Mutations at the interface of a minibinder and a Knr4/Smi1-like protein

The starting design is a helical minibinder of 63 residues, directed against a Knr4/Smi1-like domain-containing protein from Actinomycetes. All structures and effects described here are computed, and none has been measured experimentally.

Target sequence: MLETSLTRRLDEVAPEVDAYRRRWGYGEGSRVTAEQLDQLEARLGLPLPEEYRAFLIRFGTGGFDLLTPERVLHKSQCDYGGWNHVTLPFALADGHGLSCCRDDQLLNGTVVITEGGCAFYTVLAVTSVSAGTVWCNDYAPPGSDDEFCWAPPGLPQSDPVPPLGFLSWIEQILTRRATGRPRLWFLPRWLR

Starting binder sequence: SKREEIEQVQKEFGMTLEELADLYRRAINGDNAAKRKVRQLADEFGLTPSEMLRVLYKLSKQA

Modelled complex:
Amino acid sequence: MLETSLTRRLDEVAPEVDAYRRRWGYGEGSRVTAEQLDQLEARLGLPLPEEYRAFLIRFGTGGFDLLTPERVLHKSQCDYGGWNHVTLPFALADGHGLSCCRDDQLLNGTVVITEGGCAFYTVLAVTSVSAGTVWCNDYAPPGSDDEFCWAPPGLPQSDPVPPLGFLSWIEQILTRRATGRPRLWFLPRWLR
Amino acid sequence: SKREEIEQVQKEFGMTLEELADLYRRAINGDNAAKRKVRQLADEFGLTPSEMLRVLYKLSKQA
């Protein structure tokens, strides 16, 4: 039986995920089962991206600021006034931010999957043509006066970048660690 | 030595230890420009926001 393309990608990143976890002292985090994700999907009212499901089942939540399924549900339903707009169309389908004014559309079609402290979030878009892509909150995007917006993860937003799928986002994080090795070398263990 | 390591960290971040400690304090107090700078540094060095905040916290104890 041939492996699926997704299984092959997970196998390819596994050594790098393991090395990353050891370097920062992460364990496997919480184990995640397909049943837990099925229950989360039922509560959210839609399927989650297969790459996200497969990654969590394969590796658990250790590292990458990833939330457990229970925390994902809580964040998606509660953090912005108790609204759940998960099934509504994602407002940033073309990869550009909305106006920097807050409105009810901004959370539409998103599921919060990471929390980094100090209100640093990453979301999955789960509806529209952008379904399966990853976005981060931006506190002061170019051309705005301190408005909250979604932006693609990665380098400064002055250049257009295509939205990333979940595994591509993980690979970008792992690749930046590899390509930034001389810079990460300066970071002694006591700081990690 | 730890002193040499801190000097190298300052060079790589392009910020003094005092500036890095101040960045951390402003970020945890909700300053949006500070949070944006934290994300910029994290992205540049391949750290998650949580990892970047941990590094800055530990540096702030040295300032």

Helix 1 of the binder lies along target Phe186, Pro188 and Trp190, while helices 2 and 3 reach target Cys118, Phe120 and Tyr139. The following loop and helix 4 run past target Asp65 and the aromatic group of Tyr20, Trp24 and Tyr26 to Leu191. Each design mutates the running best, initially the starting binder, and is compared with it.

Design 1. R39E replaces a helix 3 arginine that lies against target Phe120 and Cys136 and hydrogen-bonds to Asn137, while F45Y alters a contact with target Arg183 and Phe186. The predicted effect is strongly negative, and no reliable binding mode emerges. Glutamate cannot donate arginine's hydrogen bonds and may be repelled by target Asp138, although this pair alone cannot establish the cause.

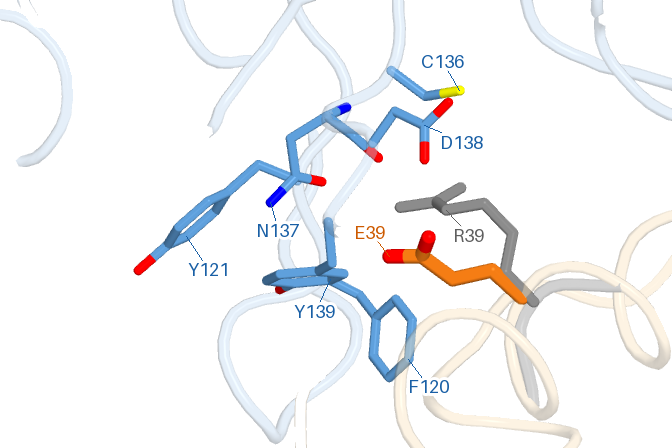
R39E overlaid on the earlier pose near target Phe120, Asn137 and Asp138, with the old side chain gray, the new one orange and target residues blue. Only one of the repeated predictions is pictured each time, with dashes for its possible hydrogen bonds; a bond that most other predictions lack is treated as absent in the text.

Design 2. E12D and I28T change residues touching target Phe186 and Cys118, respectively. T48I removes a hydroxyl beside target Phe64 and Asp65, and E51D shortens a glutamate that bonds to target Tyr20, Tyr26 and Arg177. Predicted affinity falls. Binder Ile48 reaches target Ile173 but lacks the hydrogen bond to Asp65. Binder Asp51 keeps its tyrosine bonds but loses the salt bridge and packing against Tyr20, and Asp12 leaves target Phe186. Several losses may thus add up.

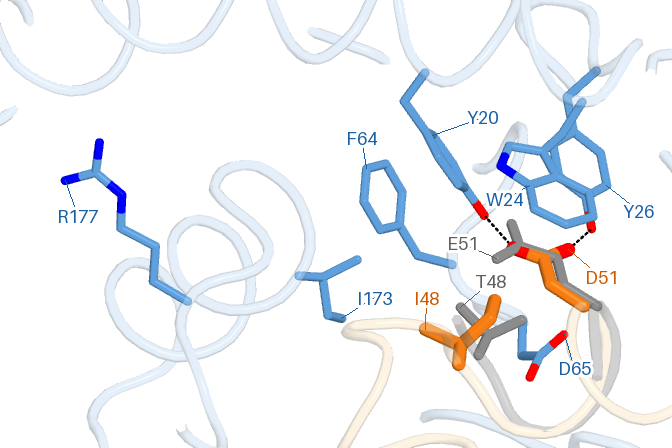
E51D and T48I with target Tyr20, Tyr26, Asp65 and Arg177.

Design 3. F45Y is now combined with K2M, which faces target Trp190, and with P49K and S50T, where the start of helix 4 meets target Phe120, Gly116 and Asp65. Predicted affinity is lower. The new residues largely keep their partners, but binder Arg39 trades Phe120 and the Asn137 backbone for Asp138, a possible cost. Because the complex survives F45Y here, R39E is the likelier cause of the first result.

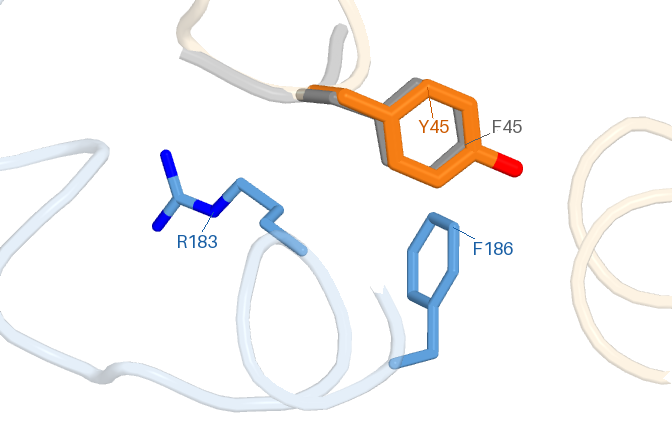
F45Y beside target Arg183 and Phe186.

Design 4. E44D shortens the salt-bridge partner of target Arg183, and R54P replaces a helix 4 arginine that touches target Trp24 and bonds to the Arg192 backbone. Predicted affinity falls sharply, leaving no dependable pose. Proline is the natural suspect, since it lacks the backbone NH needed within a helix.

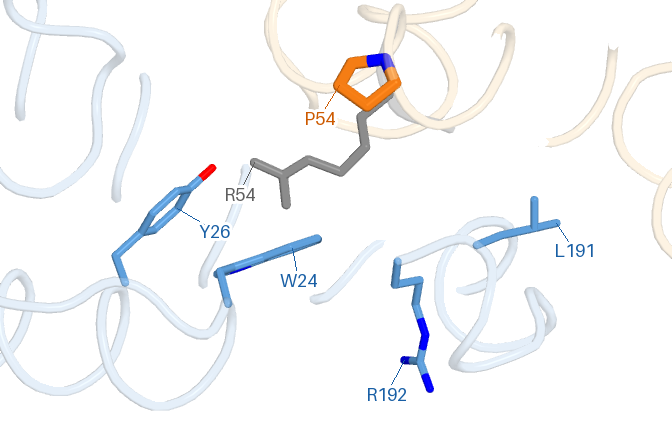
R54P near target Trp24 and Arg192.

Design 5. E5L removes a hydrogen bond to target Trp190, and A27L enlarges a residue grazing target Cys118. T48S trims the contact with target Phe64 and Asp65, and L53S replaces a leucine covering target Gly117, Cys118 and Phe120. The predicted effect is strongly negative, with the binder's placement uncertain. Lost hydrophobic cover at position 53 is one plausible cause among several.

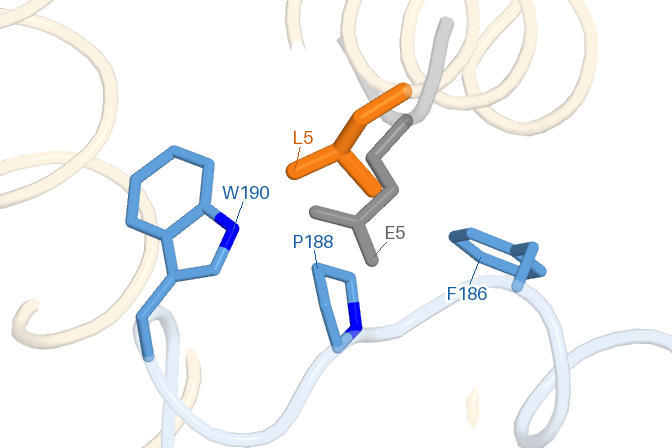
E5L overlaid on the earlier pose near target Pro188 and Trp190.

Design 6. K35Y replaces a lysine that bonds to the target Cys118 backbone and lies along Phe120 and Tyr139. V38L enlarges another Phe120 contact, and L47D puts a charge against target Trp24 and Leu184. Predicted affinity is far lower, and no convincing complex forms. Crowding around Phe120, loss of the lysine's bond or burial of aspartate could each contribute.

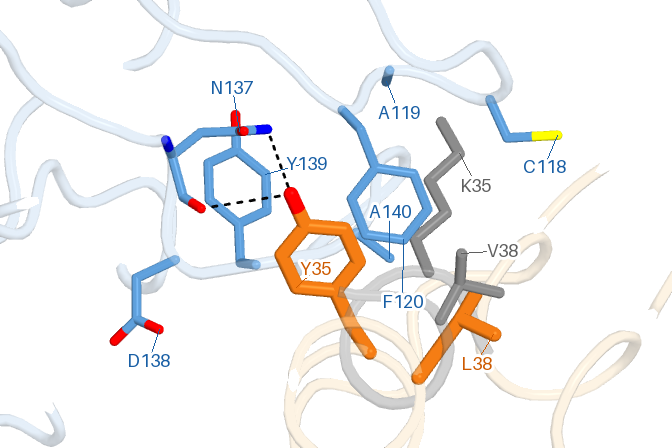
K35Y and V38L near target Cys118, Phe120 and Tyr139.

Design 7. K35M removes the same lysine's charge, and D43L makes the residue beside target Gly154 hydrophobic. In helix 4, L59Y and Q62A alter contacts with target Leu191 and Trp190. The predicted effect is strongly negative, again without a trustworthy pose. Methionine resembles lysine in shape but cannot supply its hydrogen bond. Both substitutions at position 35 fit a need for that bond, though neither is tested alone.

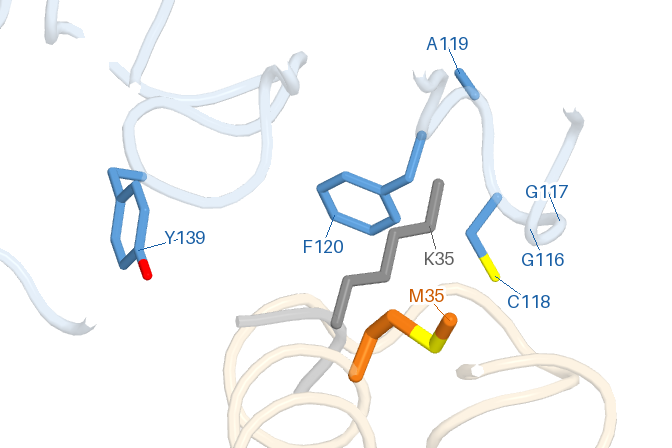
K35M beside target Cys118, Phe120 and Tyr139.

Design 8. N32K lengthens a helix 3 residue touching target Tyr139. D43N neutralizes the aspartate beside target Gly154, whose backbone bonds to target Arg176. Predicted affinity rises, and this design becomes the running best. Binder Lys32 retains Tyr139 and reaches the Asp146 backbone, while Asn43 bonds to the backbone of target Leu155. Both offer donors to loop carbonyls, which probably explains their joint benefit.

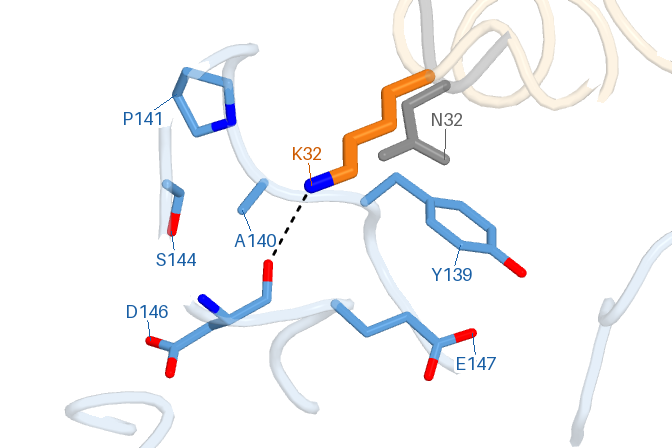
N32K with target Tyr139, Ser144, Asp146 and Glu147.

Design 9. L47V shortens the loop residue against target Trp24, and K58W replaces a lysine that touches target Leu191 and bonds to the Trp190 backbone. Predicted affinity falls steeply. Binder Val47 still meets Trp24, and Trp58 lies against target Trp190, but helix 1 loses contacts with Trp190 and Pro188. The bulky indole may displace that helix.

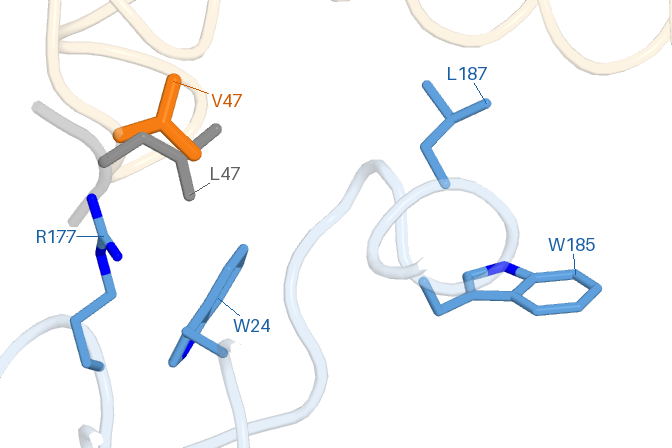
L47V near target Trp24 and Leu187.

Design 10. A27T and V55I enlarge residues that only graze the target, at Cys118 and at Trp24, Leu187 and Leu191, respectively. E51I gives up the glutamate's bonds to target Tyr20, Tyr26 and Arg177. The predicted effect is positive, and all three mutations are carried forward. Binder Ile51 rests against the Tyr20, Trp24 and Tyr26 rings, Thr27 engages Cys118, and Ile55 meets Trp24 and Leu187. Better hydrophobic packing apparently outweighs the lost polar bonds, perhaps because burying a charge among rings is costly.

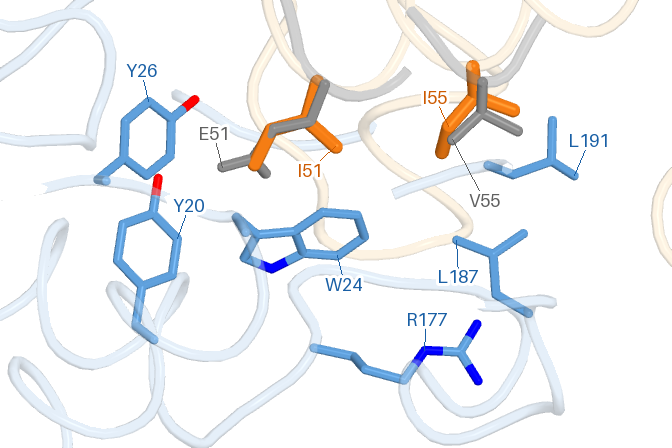
E51I and V55I among target Tyr20, Trp24, Tyr26 and Leu187.

Design 11. N43R lengthens the residue beside target Gly154 and Leu155, L53V shortens the cover over target Gly117, Cys118 and Phe120, and K58I removes the bond to the target Trp190 backbone. Predicted affinity is much lower. Binder Arg43 leaves its site for a salt bridge with target Asp138, and Ile58 contacts Trp190 and Leu191. Binder Val53 only brushes Phe120, a loss that, together with design 5, suggests leucine's reach matters.

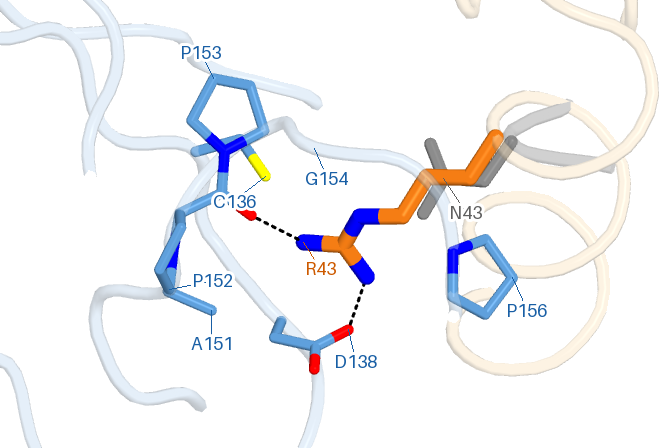
N43R near target Asp138, Pro152 and Gly154.

Design 12. Q8M and V38I change contacts with target Phe186 and Phe120. R36V removes an arginine that engages target Asp138, Tyr139 and Pro141, and R39Q replaces the one bonded to target Tyr121 and Asn137. The predicted effect is strongly negative. Binder Met8 hardly reaches Phe186, while Ile38 keeps Phe120. Binder Val36 retains only Tyr139, and Gln39 only Phe120 and the Asn137 backbone. The thinner polar network probably accounts for much of the decline.

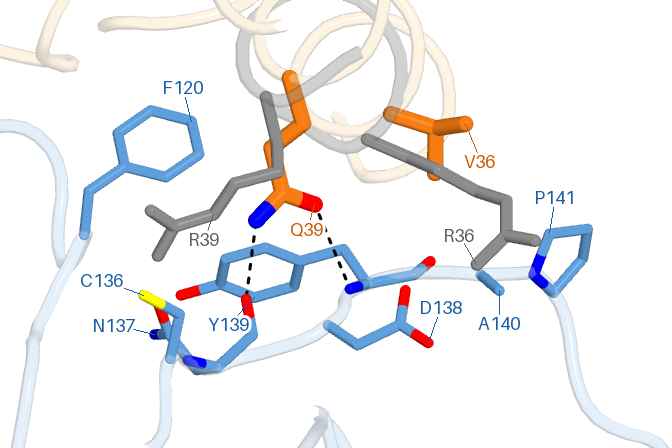
R39Q and R36V near target Asn137, Asp138 and Tyr139.

Design 13. I28V trims a contact with target Cys118, and A42I enlarges a residue with no lasting target contact. E44R reverses a charge at the edge of target Thr179, and L47Y sets a ring against target Trp24. Predicted affinity is higher, making this the running best. Binder Ile42 now reaches Phe120 and Tyr47 keeps Trp24, whereas Val28 and Arg44 make only marginal contact. The added packing against Phe120 is an attractive explanation, but it is not isolated.

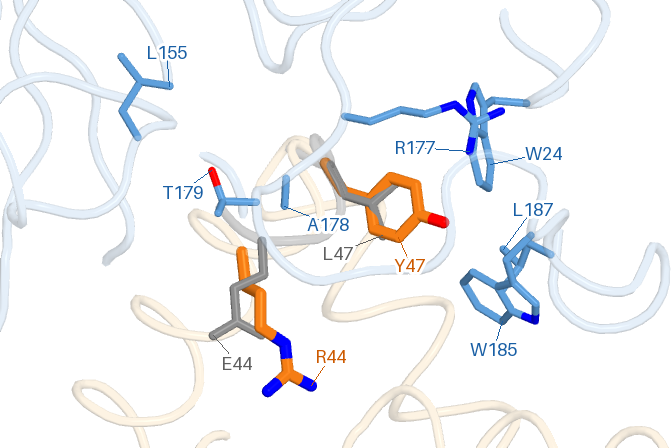
L47Y and E44R near target Trp24, Ala178 and Thr179.

Design 14. Y47L and I55V restore the original residues facing target Trp24 and target Leu187 and Leu191, respectively. Predicted affinity is essentially unchanged, and the running best stands. Binder Leu47 contacts Trp24 and Leu184, Val55 keeps Leu187, and other binder residues pick up target Phe186. Unless their effects cancel, Tyr47 and Ile55 probably contribute little to the earlier gains.

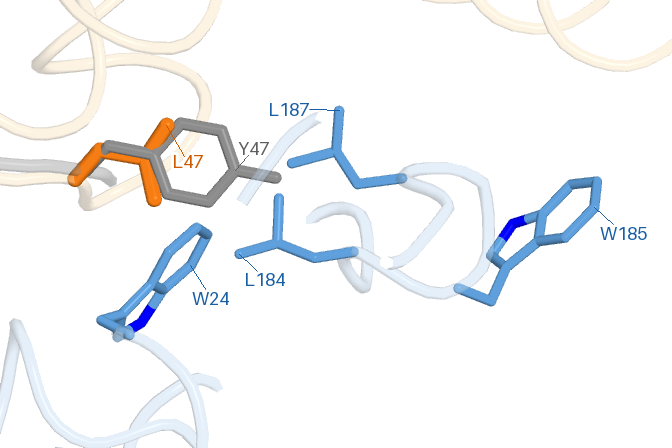
Y47L beside target Trp24 and Leu184.

Design 15. Q8V alters a residue skimming target Trp185, and K58V replaces the lysine that now touches target Leu191 and bonds to the Arg192 backbone. The predicted effect is about neutral, so neither mutation is kept. Binder Val8 meets Arg183 and Phe186, and Val58 meets Trp190, while helix 1 exchanges Pro188 for other contacts. The lysine therefore seems dispensable, and the declines in designs 9 and 11 may reflect bulkier replacements or their accompanying mutations.

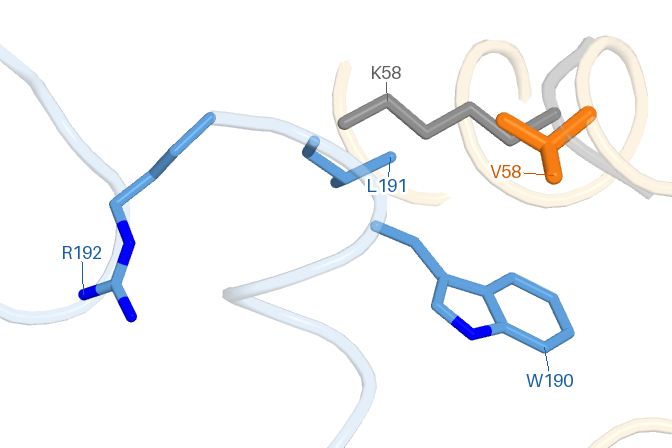
K58V near target Trp190, Leu191 and Arg192.

Design 16. E5Y replaces the glutamate bonded to target Trp190. R36F and R39H replace the arginines bonded to target Tyr139 and Asn137, and I51N makes the contact with target Tyr20 and Trp24 polar. Predicted affinity falls markedly. Binder Tyr5 and Phe36 find hydrophobic partners, His39 shifts to target Asp138, and Asn51 bonds to Tyr26 but leaves Tyr20. These new contacts seem not to repay the loss of the arginines' bonds and the isoleucine's packing.

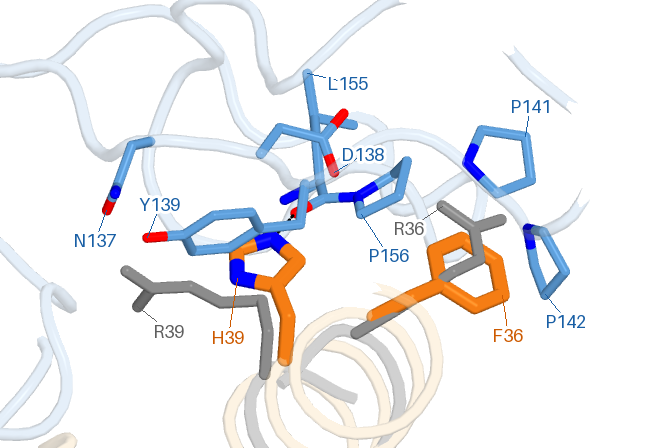
R39H and R36F near target Asn137, Asp138, Tyr139 and Pro141.

The best design overall is design 13, which carries A27T, I28V, N32K, A42I, D43N, E44R, L47Y, E51I and V55I. Its interface is modelled with confidence, and its predicted affinity is far higher than that of the starting binder.

Final binder sequence: SKREEIEQVQKEFGMTLEELADLYRRTVNGDKAAKRKVRQLINRFGYTPSIMLRILYKLSKQA

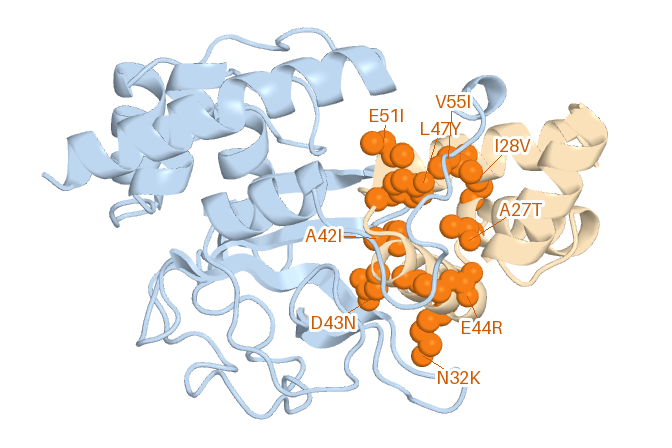
The final complex, with the target pale blue, the binder pale orange and side chains that differ from the start shown as orange spheres.

Because the mutations come in groups, the preferences at individual positions remain inferences. The predictions favor long, positively charged donors at binder positions 32, 35, 36 and 39, facing backbone carbonyls around target Cys118 and from Asn137 to Asp146, with a compact amide at 43 beside Gly154. Around these, they favor hydrophobic cover: Val38, Ile42 and Leu53 over target Phe120 and Cys118, Ile51 against Tyr20 and Trp24, and leucine or tyrosine at 47 against Trp24. Valine or isoleucine serves at 55, and lysine or valine at 58, near helix 1's contacts with target Pro188 and Trp190. The predictions argue against replacing binder Lys35, Arg36 or Arg39, shrinking Leu53, placing a short polar residue at 51 or tryptophan at 58, and introducing proline within helix 4.